# Side-chain swaps in a minibinder for a 6-pyruvoyl tetrahydropterin synthase family protein

The target, a Bacteroidota protein of this family or possibly one domain of it: MHKTAIIRCEHFNVAHKLRNKNWDNEKNRTIFGECNSPNYHWHNYDLEVKTIGFCDPETGYVIDTKNLSSLIKDKILDRFDYKNLNLDIAQFVELNPTAENIAMVIYKILRAELEEHLKLKITLRNSKKLCRISAQLMHPISKKKDVT

The starting binder, 93 residues long: SAEEEENARILATLREAKARLKGAFKKIRKAIKKKSKKAVRKIERLLDKIIALHKLVARRAFRSKSADVQALNKKVIGMIFYLKALIRRALAQ

Predicted structure:
């Protein structure tokens, strides 16, 4: 018995700026460097969405690839592509739009739309960085906050 | 070669997008001077068409091994986001 993966690859472009509002300008500049410059910066991202599960015996599909592509377009690309993450996307009001946090937000959006029995893995990459998110890193732990 | 032909097609699209962006920058400067939000919204719709044009090659341009493609793609994306910022500022007044 073998699990099968269905993979969709998409591309999008965003502008962002990194800042911690609890830090002064000097600390922000030191920690975030070029990403905390006075102007917004832009990045290209390749997004890989991987769903893993057993094939449905009647259809032969893990998931209909047309439905997966439409989901990614409707929930991610139409919301993010050519947008300023800091100004246009509500999820980034409290989160710095780092590659890691962008990948996490995408994972949470898609996880909410996909059947629980399907494993979901997200890879987000640009020329300098690759970030990968899966259930082991997100869902089993996300409900337990370390508040200190 | 096939790679050179593909890069040439990507560059042609990027050059067209750049040309349309240059025209849009001239128009936005005039619209801002006249304080015409109606004119700015027309330019926003023009930018949507330029973005649609760029989308035809965006992934391939990002992945291209051609230095010319990479440089022009970076220029076009930068111009898109700069124009978006001008539009946002003009509509916020």
């Amino acid at each position: 018995m073998h699990k099968t993966a269905i993979i969709r690859c998409e591309h999008f472009n965003v502008a962002h700026k990194l800042r911690n509002k609890n830090w002064d300008n000097e600390k922000n500049r030191t920690i975030f460097g070029e990403c905390n410059s006075p102007n917004y910066h832009w990045h290209n991202y390749d997004l890989e969405v991987k769903t893993i599960g057993f094939c449905d015996p009647e259809t032969g599909y893990v998931i209909d690839t047309k439905n997966l592509s439409s989901l990614i377009k409707d929930k991610i690309l139409d919301r993010f592509d050519y947008k300023n993450l800091n100004l246009d996307i509500a999820q980034f009001v409290e989160l710095n739009p780092t590659a890691e946090n962008i990948a996490m937000v995408i994972y949470k959006i898609l996880r909410a739309e996909l059947e629980e029995h399907l494993k979901l893995k997200i890879t987000l990459r640009n020329s300098k960085k690759l970030c990968r998110i899966s259930a082991q890193l997100m869902h089993p732990i996300s409900k337990k906050k370390d508040v200190t | 070669s096939a790679e050179e032909e593909e890069n040439a097609r990507i560059l042609a699209t990027l050059r067209e997008a750049k040309a349309r962006l240059k025209g849009a920058f001239k128009k936005i400067r005039k619209a801002i001077k006249k304080k015409s939000k109606k004119a700015v919204r027309k330019i926003e719709r023009l930018l949507d068409k330029i973005i649609a044009l760029h989308k035809l090659v965006a992934r391939r341009a990002f992945r291209s091994k051609s230095a010319d493609v990479q440089a022009l793609n970076k220029k076009v994306i930068g111009m898109i986001f700069y124009l978006k910022a001008l539009i946002r500022r003009a509509l916020a007044q």

The target site spans strand residues C9, E10, H11, N13, V14, A15, W42, N44 and D46, loop residues D81 to N84, and helical residues L87 and D88. The binder faces it with helices 2 and 3. Every structure and outcome here is computed, and none has been checked by experiment. Each mutant is made from the running best and compared with it.

## Helices 2 and 3 across the site

Q: Binder F62, in helix 2, lies against target H11, N44 and D46. Binder R88, in helix 3, touches target L87 and forms a salt bridge with target D88. What do F62L and R88L do together?

A: The mutant ranks lower. L62 reaches only target N44, and L88 keeps the L87 contact without the bridge. Binder R59 also loses its hydrogen bond to the target C9 backbone, and binder R63 its salt bridge to target D46. These polar losses probably matter, but the cost cannot be divided between the swaps.

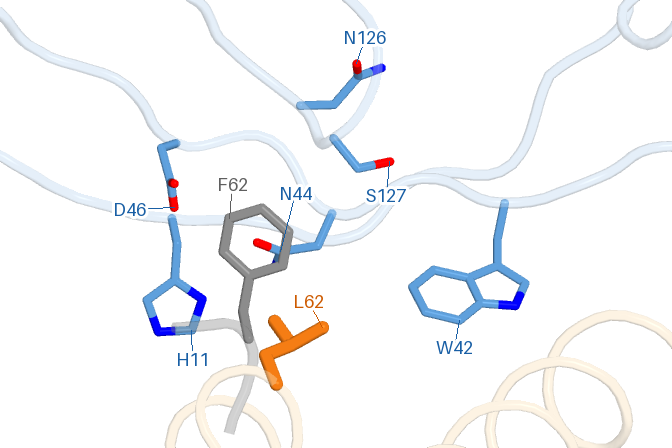
F62L near target H11, N44 and D46, with the old side chain gray, the new one orange and target residues blue. Only one of the repeated predictions is pictured each time, with dashes for its possible hydrogen bonds; the text counts only contacts that most of the models share.

Q: Binder R63, next to F62, pairs with target D46. How does F62Y fare with R63L?

A: The predicted effect is neutral. Y62 still rests on target H11 and N44, while L63 finds no lasting contact. Either the salt bridge is worth little or the tyrosine makes up for it.

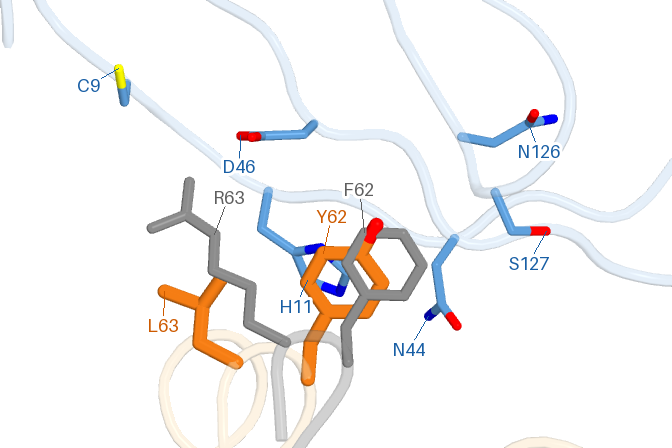
F62Y and R63L near target H11, N44 and D46.

Q: Binder H54, in helix 2, packs against and hydrogen-bonds to target Y82. Binder F81, in helix 3, contacts target N13, V14, A15, W42 and Y82. What follows from H54V with F81Q?

A: Predicted affinity falls. V54 only grazes target Y82, and Q81 keeps W42 and hydrogen-bonds to N13 but loses the rest. Binder K55 gains a salt bridge to target D81, while binder R63 comes near the like-charged target R125. Lost packing from either ring, or both, is a likely cause.

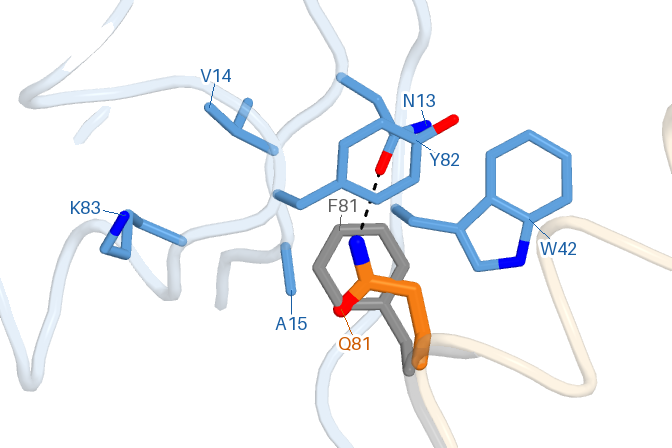
F81Q among target N13, V14, A15, W42 and Y82.

## Helix 2 and the adjoining loop

Q: Binder A58, in helix 2, only brushes target H11, N13 and Y82. What does A58L do?

A: It is predicted to be deleterious, even though L58 now packs against target H11 and Y82. Leucine may crowd this spot, or cover polar groups without offering them a hydrogen bond.

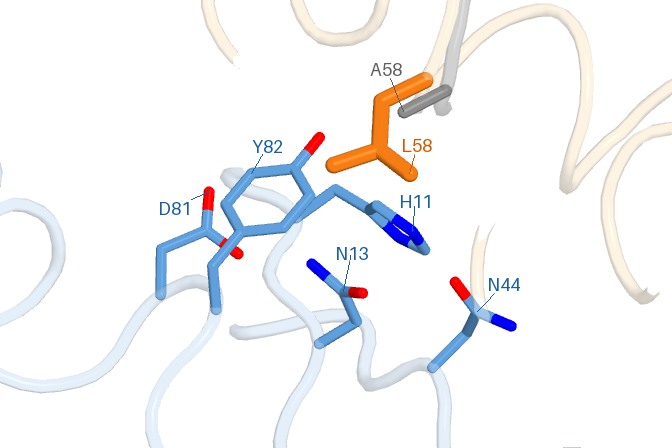
A58L near target H11, N13, N44 and Y82.

Q: Binder R59 touches target C9 and H11 and hydrogen-bonds to the C9 backbone. What if R59F accompanies A58L?

A: This mutant also ranks below the running best. L58 packs as before, and F59 retains only target H11. Binder F62 loses H11, while binder F81 picks up target K83. Since A58L is unfavorable alone, the result says little about R59F.

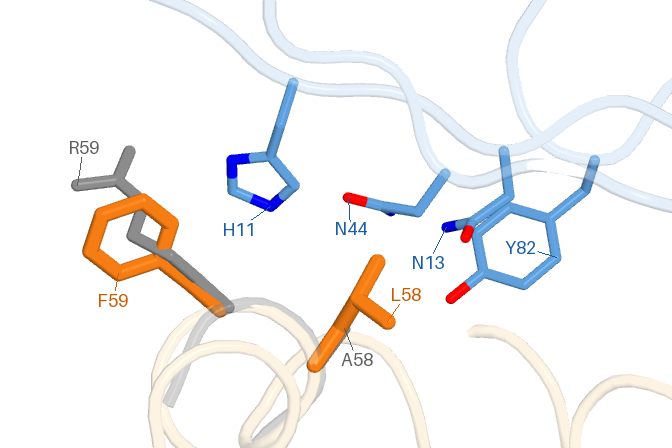
A58L and R59F near target H11, N13, N44 and Y82, with the old binder laid onto the new pose.

Q: Binder K65 sits in a loop with no stable target contact. What is the effect of reversing its charge with K65D?

A: The ranking holds about level. D65 has no partner either, which probably explains the indifference.

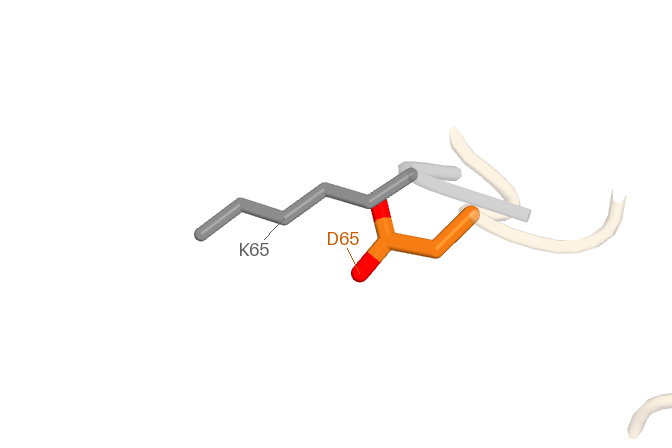
K65D, with no target residue near enough to draw.

## Helix 3 at target L87 and D88

Q: Binder R88 leans on target L87 and pairs with target D88. How does R88E compare?

A: It brings a predicted loss. E88 puts a negative charge beside target D88, so repulsion presumably replaces attraction. The hydrogen bond from binder R59 to target C9 also disappears.

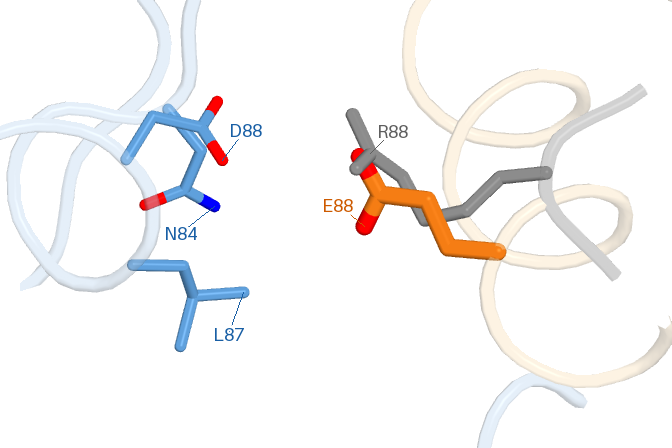
R88E near target N84, L87 and D88.

Q: What if R88V gives that same arginine's place to a small, uncharged side chain?

A: The predicted effect is negative. V88 makes no consistent contact with the target, which suggests that avoiding repulsion is not enough here.

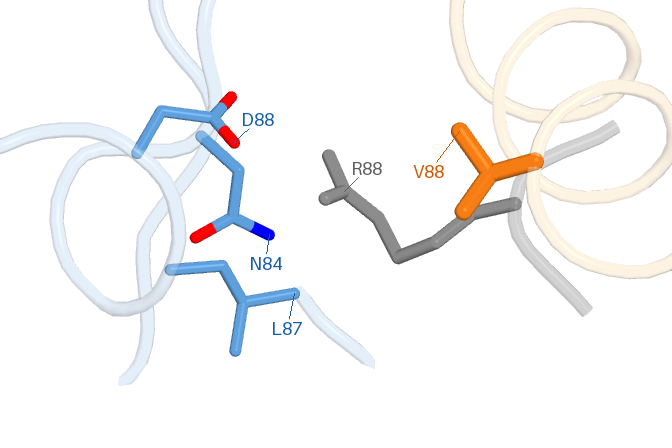
R88V near target N84, L87 and D88.

Q: Leucine is a little longer than valine. What does R88L do on its own?

A: Predicted affinity falls again. L88 scarcely reaches target L87 and cannot pair with D88, so arginine's length and charge both seem useful. This swap could account for at least part of the earlier loss with F62L.

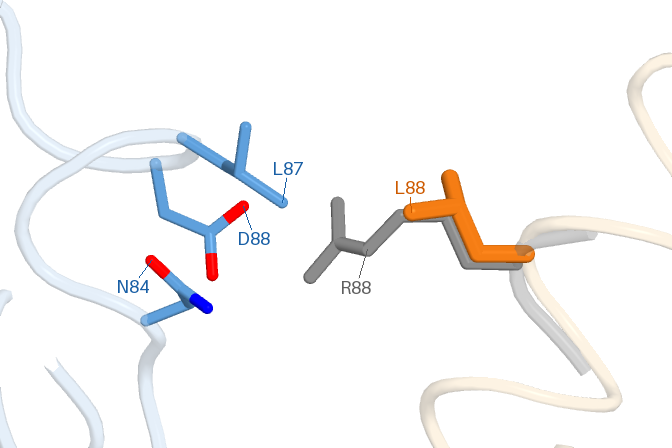
R88L near target N84, L87 and D88.

## Positions facing the target's strands

Q: Binder A58 lightly touches target H11, N13 and Y82, while binder F81 spreads from target N13, V14 and A15 to W42 and Y82. What happens when A58L meets F81Q?

A: The mutant ranks far lower. Its placement on the target is too uncertain for contacts to be read. Losing the ring's broad packing plausibly compounds the cost of leucine, though F81Q is never tested alone.

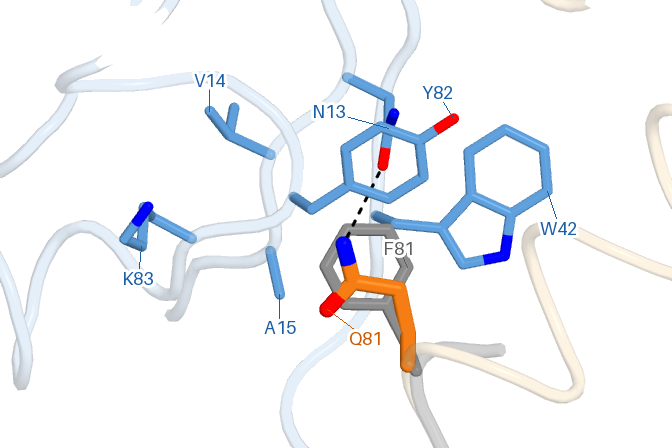
F81Q with target N13, V14, A15, W42 and Y82.

Q: Binder R59 contacts target H11 and C9, including the C9 backbone. How does R59H fare?

A: It is predicted to be neutral. H59 stays against target H11 and gives up C9, so that backbone hydrogen bond appears dispensable.

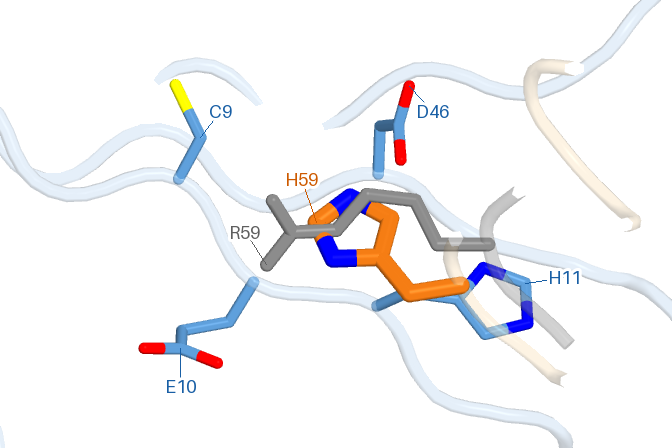
R59H near target C9, E10, H11 and D46.

Q: Binder F62 covers target H11, N44 and D46, and binder R63 bridges to D46. What comes of F62N with R63H?

A: Predicted affinity rises, and this mutant becomes the running best, carrying both swaps forward. N62 packs against target H11 and N44 and adds a hydrogen bond to N44, while H63 hydrogen-bonds to target D46. Shorter polar side chains seem to match this polar strand surface, although neither swap can be credited separately.

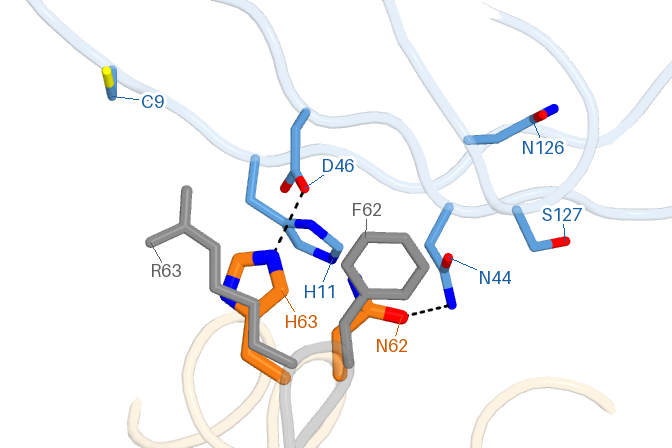
F62N and R63H near target H11, N44 and D46.

## Helices 1 and 2

Q: Binder I28, in helix 1, has no lasting contact with the target. What does I28Q do?

A: The ranking is essentially unchanged. Q28 also stays clear of the target, and the modelled fold seems to tolerate it.

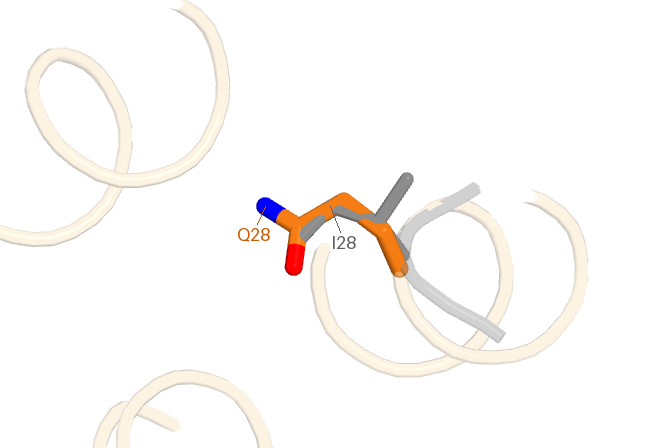
I28Q, with no target residue near enough to draw.

Q: Binder A58 still makes only glancing contact with target H11, N13 and Y82. What is the outcome of A58N?

A: It gives a predicted gain and joins N62 and H63 in the new running best. N58 hydrogen-bonds to target H11 and N44. Asparagine is close to leucine in size, but its amide can donate and accept hydrogen bonds. Polarity is therefore the likely difference, though leucine was tried before positions 62 and 63 changed.

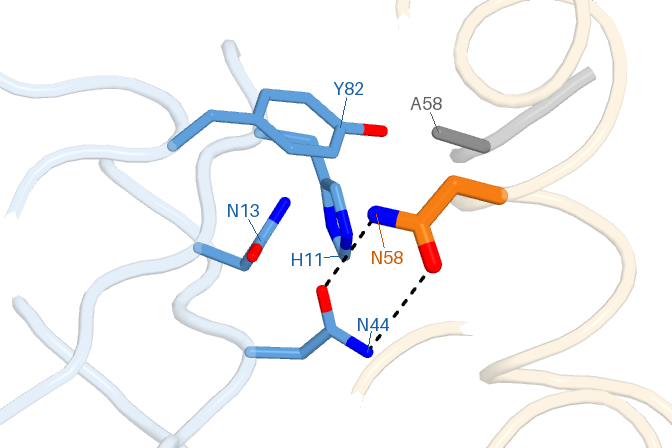
A58N near target H11, N13, N44 and Y82.

Q: Binder K55, in helix 2, lies against target Y82. How does K55L compare?

A: The predicted loss is large. L55 still packs against target Y82, but binder K84 loses its hydrogen bond to the Y82 backbone. These changes hardly explain so steep a drop. Lysine's charge may help near target D81, though a salt bridge between them shows up only in the H54V and F81Q mutant.

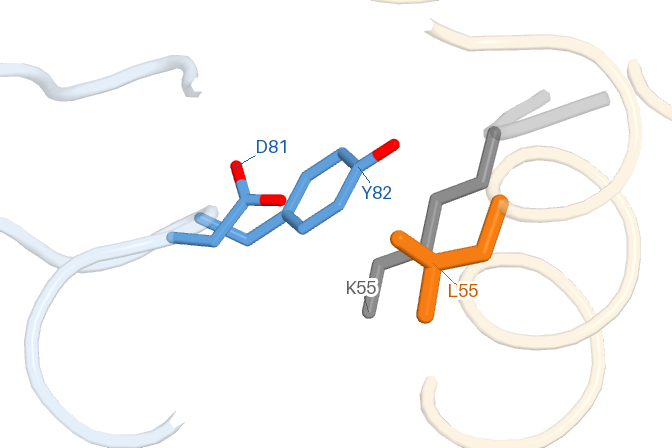
K55L near target D81 and Y82.

Q: Binder N7, in helix 1, makes no stable contact with the target. What does adding a negative charge with N7D do?

A: Predicted affinity stays about the same. D7 has no target partner either, so the charge probably sits too far away to matter.

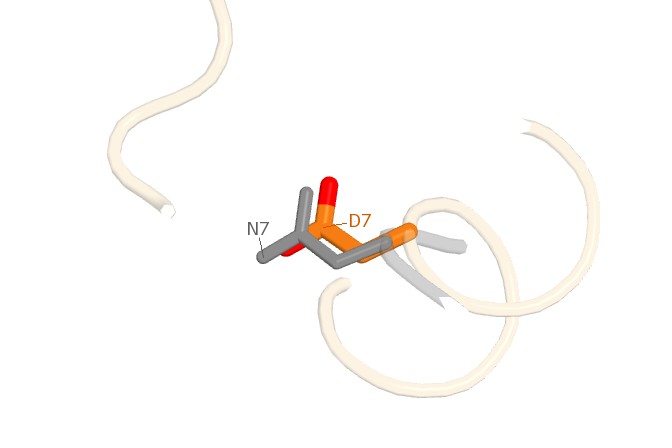
N7D, with no target residue near enough to draw.

Q: Binder L46 belongs to helix 2 but has no regular target contact. What about L46Q?

A: The predicted effect is neutral. Q46 likewise remains outside the interface, and the added polarity appears to be tolerated.

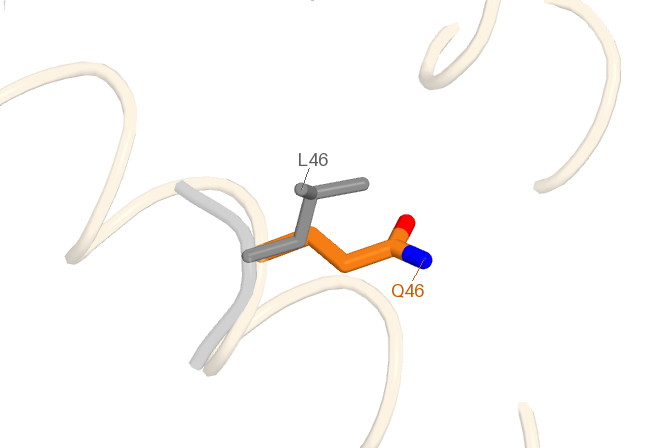
L46Q, with no target residue near enough to draw.

## Helix 3 beside the target helix

Q: Binder R88 still touches target L87 and bridges to D88. What does the aromatic swap R88Y do?

A: The mutant ranks lower. Y88 settles into no contact with the target. Bulk and a hydroxyl group apparently cannot replace a flexible, positively charged side chain.

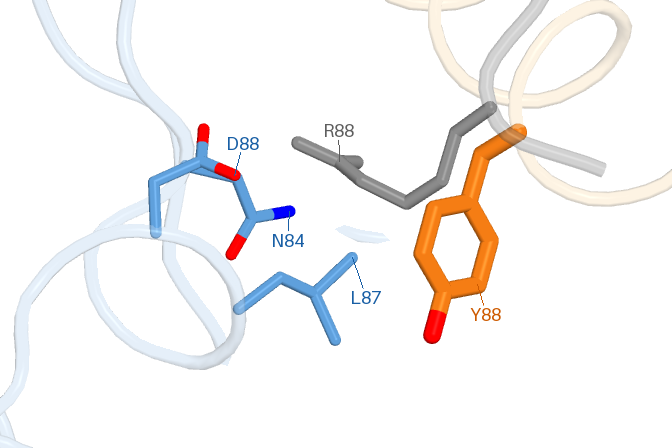
R88Y near target N84, L87 and D88.

## The resulting design

The best design overall carries A58N, F62N and R63H. It ranks far higher than the start, and its interface is predicted with confidence.

Its sequence: SAEEEENARILATLREAKARLKGAFKKIRKAIKKKSKKAVRKIERLLDKIIALHKLVNRRANHSKSADVQALNKKVIGMIFYLKALIRRALAQ

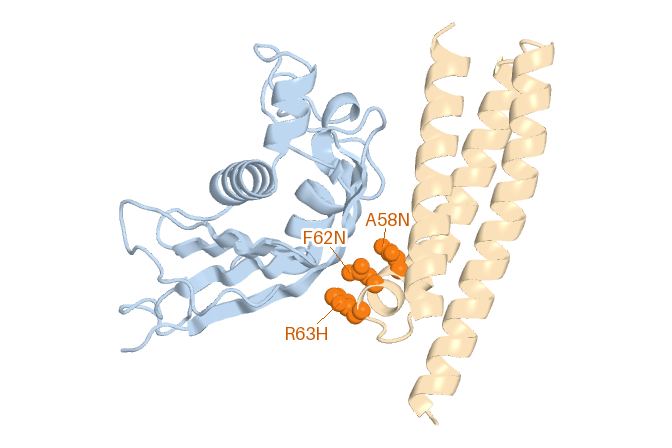
The whole final complex, with the target pale blue, the binder pale orange and the side chains that differ from the start as orange spheres.

## What this target wants from a binder

Opposite target H11, N44 and D46, the predictions favor compact hydrogen-bonding side chains: asparagine at binder position 58, and asparagine at 62 together with histidine at 63. Leucine at 58 is disfavored despite its added packing. Position 59 accepts arginine or histidine against target H11.

Around target W42 and Y82, the modelled interface relies on broad packing. Binder F81 spans both rings, K74 and I77 meet W42, and I51, H54, K55 and I80 meet Y82, with hydrogen bonds from H54 and K84. The predictions favor keeping K55, whose replacement by leucine is very costly. They also favor keeping H54 and F81, though that evidence comes only from paired swaps.

Opposite target L87 and D88, the predictions favor arginine at binder position 88 over glutamate, valine, leucine or tyrosine. The swaps at binder positions 7, 28, 46 and 65, all outside the interface, make little predicted difference. The changes to avoid are those that trade a charged partner for a hydrophobic one at 55 or 88, set a negative charge against target D88, or put a greasy side chain at 58.